The target is a bacterial protein annotated as Transcriptional repressor PaaX-like central Cas2-like domain-containing protein.

Target sequence: MKYSRLTYEVLKLLIEGTFQFATEIIEAGYLANKSQDFRERYELFKSYNPKTIKHRINEMTKLGLLEQIEDEYLLTKRGKLLYQKMDAFFLDLPKNIPWDGRFDILIFDIPQFRARERDFLRNILKRAGFLAFQKSVYVYPHATESEISKILDLFPDKQLVLLKRVISPQIAKSLIYRFKKNKTIK

Starting minibinder: GRRRRRGDDDERSAELEERLEEIHRKIMSVLSRGLSNGDPEAQAEIERLLDEYLDVYAEYEASR

Backbone model:
């Protein structure tokens, strides 16, 4: 599964309230083209030129992520829902952790008729650096709950549980080796 | 030898796999009841089941 970083960065600015309307983002893009100080403030403007941003906003409107009311472009409910998925997909968990010995353990039960949601969750977990301990049981060296909460918020029906635990050294030896090898812990 | 009797190791490993699946189903049953927005009994039950799961898993890894 692949998401557009450009779409995500536009949605992020609207969700976080940095800009109220997408038209303000388009205008800011043209200002950023003329001012390096302004451009450096925002990942969106560092990475994308104003014409590209404007074109993407028009596409987002056609896709129903934004809606046009008079001369303004507003974030829709569909756009907010897509942002939640993208925010979890682009989750960036800590690396090189001075680790305290605890694991975040995510256990889920997503039935086969929701296979797309299950596959999406697995992709997010693998991308974030979780390791599969067993079927539907994924582990990561302890991280702040606020970061993992982005994943939990996608499944409000309680199909996921997050536990924070020490796992005995005999069981955890292979996990610790793998996390050290991929530089997740020191 | 620990590899001298494949039949015995396979039988024990199969028993442990079945126990792992059973414990997993119990965890999913608690989870599916819509725990755990402040339900400390359901949370504690999952933690006890996870402890049992990890103990069985350690024995399973030793039997492979």
């Amino acid at each position: 599964m692949k998401y557009s970083r450009l779409t995500y960065e536009v949605l992020k600015l609207l969700i976080e309230g940095t800009f109220q309307f997408a038209t303000e983002i388009i205008e800011a893009g043209y200002l950023a083209n003329k001012s390096q100080d302004f451009r450096e403030r925002y990942e969106l403007f560092k990475s994308y030129n104003p014409k590209t941003i404007k074109h993407r906003i028009n596409e987002m409107t056609k896709l129903g992520l934004l809606e046009q009311i008079e001369d303004e472009y507003l974030l829709t409910k569909r756009g907010k829902l897509l942002y939640q998925k993208m925010d979890a997909f682009f989750l960036d968990l800590p690396k090189n952790i001075p680790w305290d010995g605890r694991f975040d353990i995510l256990i889920f039960d997503i039935p086969q008729f929701r296979a797309r949601e299950r596959d999406f969750l697995r992709n997010i977990l693998k991308r974030a650096g979780f390791l599969a301990f067993q079927k539907s049981v994924y582990v990561y060296p302890h991280a702040t709950e606020s970061e993992i909460s982005k994943i939990l918020d996608l499944f409000p029906d309680k199909q996921l549980v997050l536990l924070k635990r020490v796992i005995s050294p005999q069981i955890a030896k292979s996990l610790i080796y793998r996390f050290k090898k991929n530089k997740t812990i020191k | 030898g620990r590899r001298r009797r494949r039949g015995d190791d396979d039988e024990r490993s199969a028993e442990l796999e079945e126990r792992l699946e059973e414990i997993h189903r119990k965890i999913m049953s608690v989870l599916s009841r819509g725990l755990s927005n402040g339900d400390p009994e359901a949370q504690a039950e999952i933690e006890r089941l996870l402890d049992e799961y990890l103990d069985v898993y350690a024995e399973y890894e030793a039997s492979r």

All structures and effects described here came from prediction, and no binding was measured.

The first step made two substitutions in the binder's first helix, Met28→Phe and Ser36→Asp. Met28 had rested against the target's Asp109, and Ser36 had grazed its Lys158. The pair was predicted to improve binding and was kept. Phe28 reached the target's Ile107, Phe108, Asp109, Lys158, Gln159, Leu160 and Val161, while binder His24 gained a hydrogen bond to the Phe108 backbone. Asp36 made no lasting contact, so the ring's fit into this largely hydrophobic patch was the likelier cause.

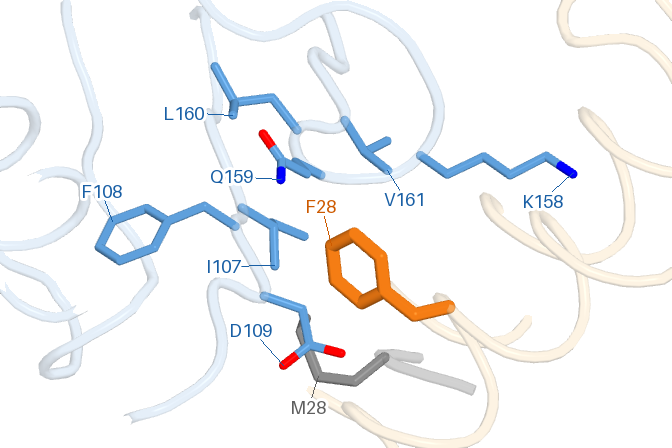
Met28→Phe among target residues Ile107 to Asp109 and Lys158 to Val161, with the old side chain gray, the new one orange and the target's residues blue. Here and below, any dashes link polar atoms that lie close in one sampled model; a bond that most other predictions lack is treated as absent in the text.

Ser32→Asp and Asn37→Asp changed binder residues that had only brushed the target's Lys158 and Asp157, respectively. Predicted binding was essentially unchanged, and neither was kept. Asp32 formed a backbone hydrogen bond with Lys158 and Asp37 had no stable partner, so the added charges apparently contributed little.

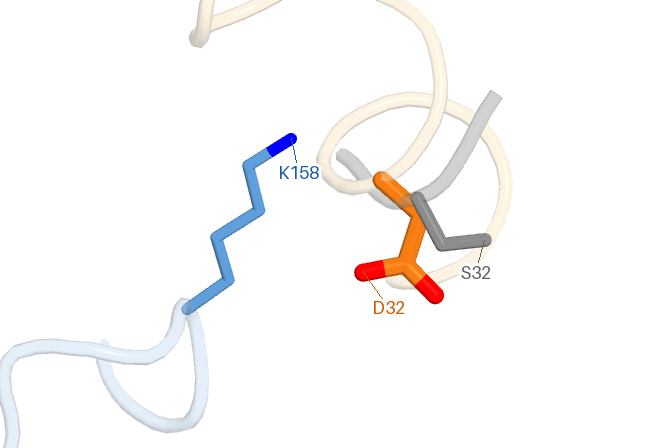
Ser32→Asp beside the target's Lys158.

Ser32→Tyr came next, with Asp51→Gln in the second helix. Ser32 had lain at the edge of target Lys158, and Asp51 had formed a salt bridge with target Arg165. This variant underperformed the best design so far in silico and was dropped. It could not be placed reliably on the target. Neutral glutamine cannot form the salt bridge, though the bulk of tyrosine may also have mattered.

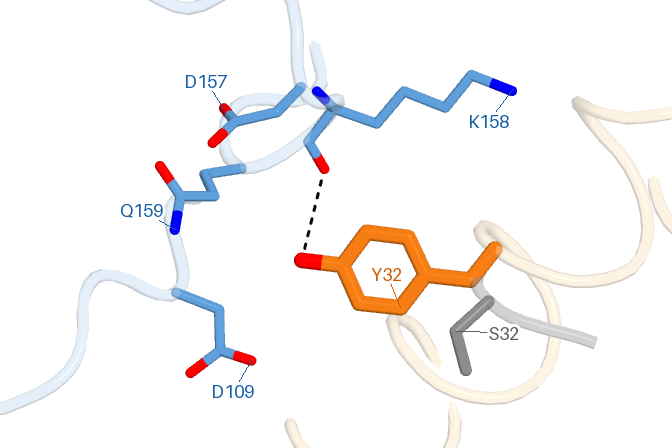
Ser32→Tyr near the target's Asp109, Asp157, Lys158 and Gln159.

The following step combined Leu31→Asn and Leu35→Trp in the first helix. Leu31 had leaned on the target's Lys158 and Val161, whereas Leu35 had no regular contact. Together they were predicted to boost binding, and both were carried forward. Asn31 stayed against Val161 and added a hydrogen bond to the Lys158 backbone, while Trp35 lightly touched Lys158. A small amide probably suited this spot because it could satisfy an exposed backbone group, which leucine's side chain cannot do.

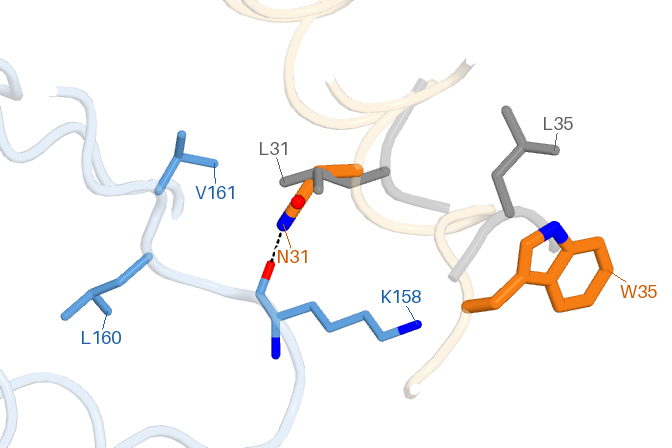
Leu31→Asn and Leu35→Trp with the target's Lys158, Leu160 and Val161.

Glu21→Phe replaced a first-helix residue that skimmed target Lys135, and Leu50→Glu a second-helix residue lying against target Leu163 and Arg165. The pair was predicted to impair binding severely and was discarded. No dependable complex emerged. Although the nearby arginine might seem to invite an acid, Glu50 would also have pressed a charge against Leu163, plausibly at a high cost in lost hydration.

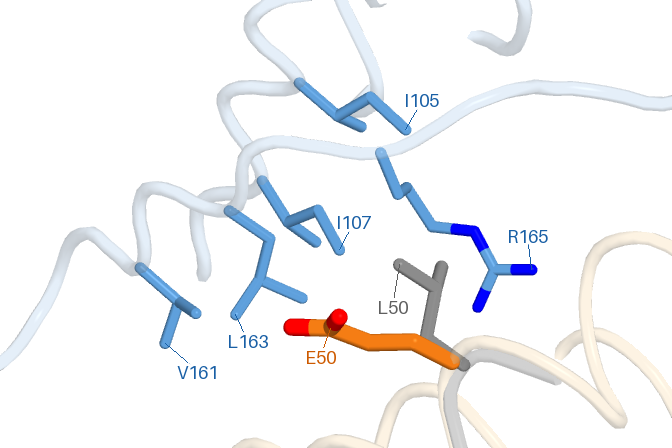
Leu50→Glu, overlaid on the earlier design's pose, with the target's Ile105, Ile107, Val161, Leu163 and Arg165.

Asp36→Leu, Glu47→Lys and Tyr57→Pro were tried together. By then Asp36 had a salt bridge to target Lys158, and Glu47 just reached target Leu163 and Arg165. Tyr57 lay against the target's Phe133 and Ile171 and hydrogen-bonded to the Phe133 backbone. In silico, the variant underperformed by a wide margin and was set aside. Its position on the target was uncertain, and any of the three could have been responsible: leucine removed a salt bridge, lysine brought positive charge near an arginine, and proline removed a ring and probably distorted the second helix.

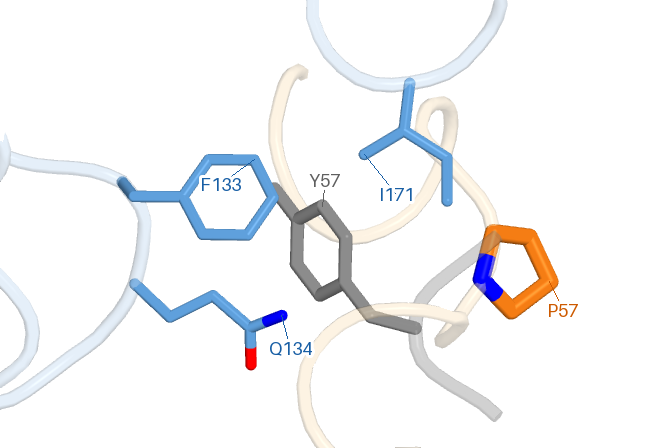
Tyr57→Pro near the target's Phe133, Gln134 and Ile171.

Another step joined Asn31→Glu, Tyr53→Ile and Tyr57→Phe. Asn31 had bonded to the target's Lys158 backbone and touched Val161, Tyr53 had covered target Val137, and Tyr57 had met Phe133 and Ile171, with its hydrogen bond to the former. Predicted binding was sharply diminished, so none was retained. The model gave no trustworthy arrangement. Glutamate cannot donate a hydrogen bond as asparagine does, and isoleucine has less reach than tyrosine, so both seemed costlier than losing the hydroxyl at 57.

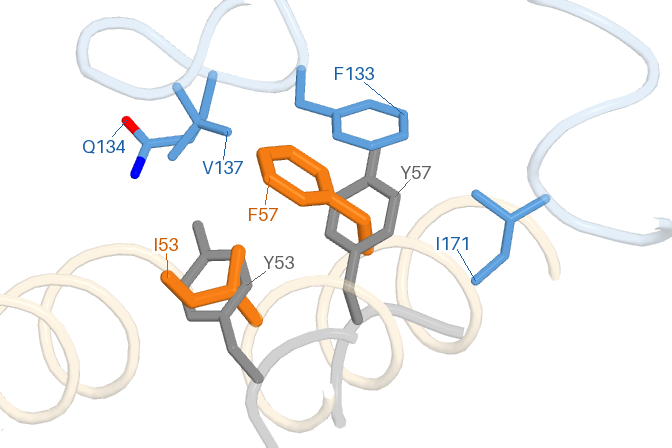
Tyr53→Ile and Tyr57→Phe with the target's Phe133, Gln134, Val137 and Ile171.

Lys26→Arg, Leu50→Val and Leu54→Pro followed. Lys26 had no consistent contact, Leu50 sat against the target's Leu163 and Arg165, and Leu54 against its Phe133. The combination was predicted to impair binding greatly and went no further. No binding mode stood out. Proline was the main suspect, since it lacks the backbone NH that a helix needs and fell amid the second helix's contact face.

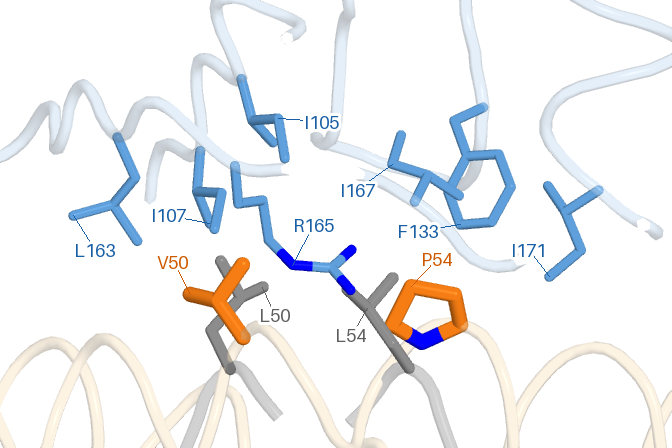
Leu50→Val and Leu54→Pro with the target's Ile105, Ile107, Phe133, Leu163, Arg165, Ile167 and Ile171.

Asn31→Val and Asp51→Trp altered the residues that held the hydrogen bond to the target's Lys158 backbone and the salt bridge to its Arg165. This design substantially underperformed the best design so far in silico and was rejected. Val31 still touched Lys158 and Val161, and Trp51 lay along target Val166, Ile167 and Ser168, but both polar links were gone. Binder Tyr53 and Ala58 also lost their contacts, while Leu54 and Asp55 gained others. The new contacts apparently could not replace the specific pairings.

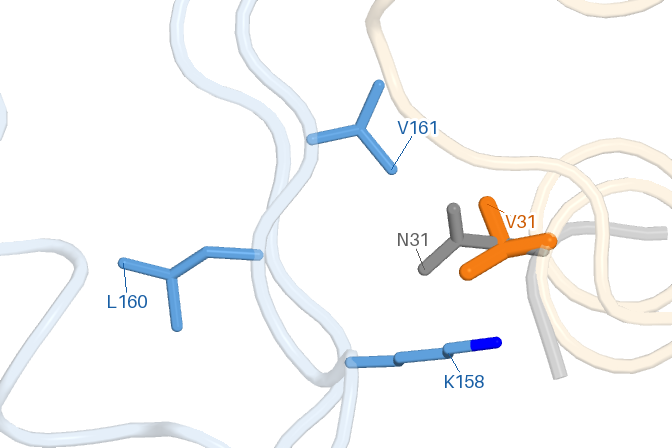
Asn31→Val beside the target's Lys158, Leu160 and Val161.

Leu50→Glu returned, this time with Leu54→Gln. The two leucines had contacted the target's Leu163 and Arg165, and its Phe133, respectively. A large loss of binding was predicted, and both leucines stayed. The variant found no convincing placement, probably because polar side chains on successive helical turns broke up the hydrophobic strip facing the target's strands.

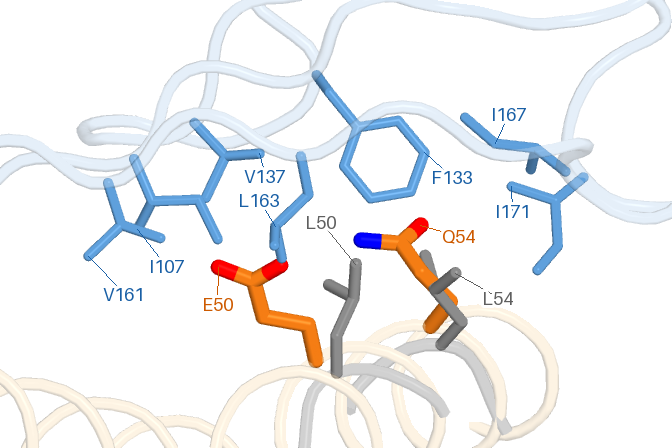
Leu50→Glu and Leu54→Gln, overlaid on the earlier design's pose, with the target's Ile107, Phe133, Val137, Val161, Leu163, Ile167 and Ile171.

Ser32→Arg was paired with Tyr57→Phe. The serine had scarcely reached target Lys158, and the tyrosine had its backbone hydrogen bond to target Phe133 and its ring against Phe133 and Ile171. The variant outperformed the best design so far in silico and replaced it. Arg32 formed a salt bridge with target Asp109, a possible source of the gain. Phe57 kept both ring contacts without the hydrogen bond. The hydroxyl therefore looked dispensable, which pointed to Glu31 or Ile53 in the earlier variant containing Phe57.

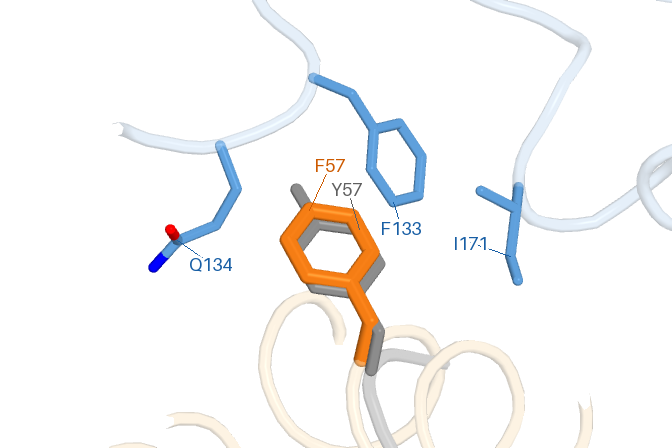
Tyr57→Phe with the target's Phe133, Gln134 and Ile171.

Phe28→Tyr and Asp51→Glu were both chemically conservative. Phe28 had nestled among the target's Ile107, Phe108, Asp109, Gln159, Leu160 and Val161, and Asp51 had paired with Arg165. They were predicted to diminish binding markedly and were not adopted. The complex could not be modelled with confidence. The enclosed site at 28 may have had no room or partner for a hydroxyl, or the longer acid may have misaligned the salt bridge.

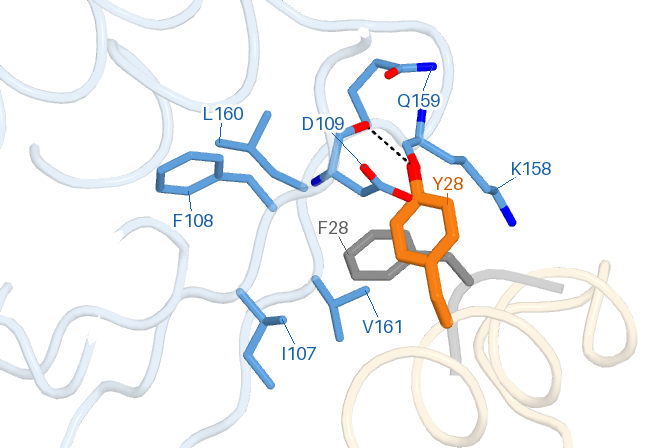
Phe28→Tyr among the target's Ile107 to Asp109 and Lys158 to Val161.

Glu17→Gln and Val30→Ala, at first-helix positions without sustained contacts, accompanied Leu50→Val, where leucine had met the target's Leu163 and Arg165. This set was predicted to improve binding and became the best design so far. Gln17 grazed target Gln134, Ala30 remained out of contact, and Val50 touched only Leu163. Binder Asn31 added hydrogen bonds to the backbones of target Asp157 and Leu160. His24 switched its hydrogen bond from Phe108 to Asp109, and Arg32 lost its salt bridge. The binder may have settled differently, though no single substitution could be credited. Tolerance of Val50 strengthened the earlier case against Pro54.

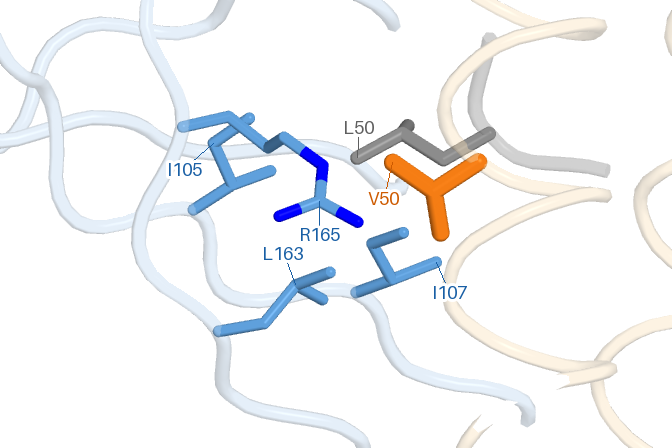
Leu50→Val with the target's Ile105, Ile107, Leu163 and Arg165.

Arg4→Pro, in the binder's N-terminal loop, and Glu61→Val, late in its second helix, changed residues with no persistent target contact. The variant performed about equally in silico and was not kept. Pro4 stayed clear of the target and Val61 brushed its Gln170. Binder Val50 and Leu54 picked up target Ile105's neighbourhood, touching Ile107 and Ile105 respectively, without evident benefit.

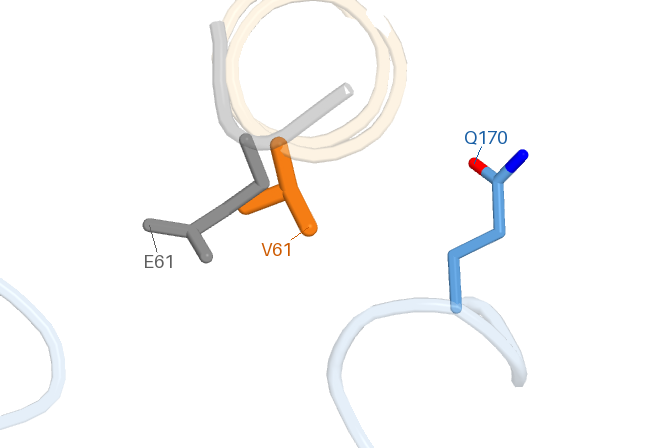
Glu61→Val near the target's Gln170.

Glu61→Val was also tried with Asp10→Arg in the first helix, and again neither original residue had engaged the target. Predicted binding held level, and the best design so far stood. Arg10 found no partner and Val61 only skimmed target Gln170, suggesting that both lay outside the working interface.

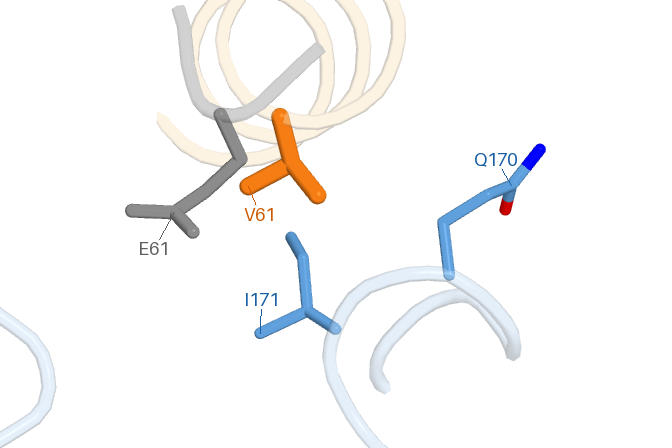
Glu61→Val with the target's Gln170 and Ile171.

The best design overall carried Glu17→Gln, Met28→Phe, Val30→Ala, Leu31→Asn, Ser32→Arg, Leu35→Trp, Ser36→Asp, Leu50→Val and Tyr57→Phe. It far outperformed the starting design in silico, with a confidently modelled interface.

Final sequence: GRRRRRGDDDERSAELQERLEEIHRKIFSANRRGWDNGDPEAQAEIERLVDEYLDVFAEYEASR

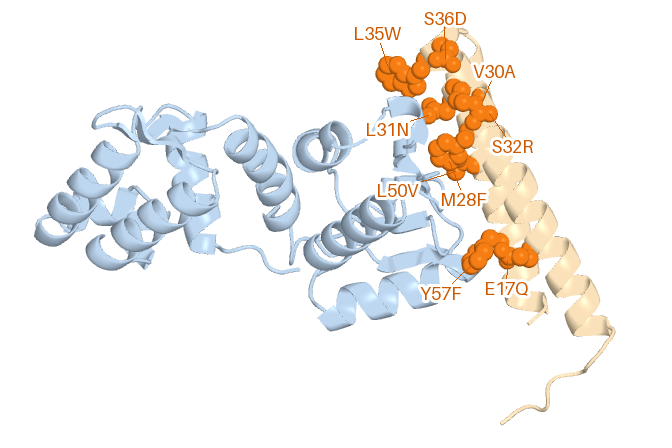
The final complex, with the target pale blue, the binder pale orange and side chains that differ from the start as orange spheres.

For this target, the predictions favored a hydrophobic core bordered by specific polar pairings, although substitutions were always tested in groups. On the binder's first helix, that meant phenylalanine at 28 in the patch around target Ile107, Leu160 and Val161, and asparagine at 31 bonding to the backbone of Asp157, Lys158 and Leu160. Binder His24 hydrogen-bonded to target Asp109, while Arg32, Trp35 and the acidic Asp36 gathered around target Lys158.

On the second helix, the predictions favored aliphatic residues at 50 and 54, facing target Leu163 and Phe133, and aromatic rings at 53 and 57, against Val137 and the Phe133 and Ile171 pair. Ala58 also met Ile171. Glu47 and Asp51 supplied negative charge to target Arg165, and every variant that replaced Asp51 fared worse. The predictions argued against proline in this helix, polar residues at 50 or 54, and giving up Asn31, and they advised caution even with tyrosine at 28. Changes at binder positions 4, 10 and 61 offered no predicted gain.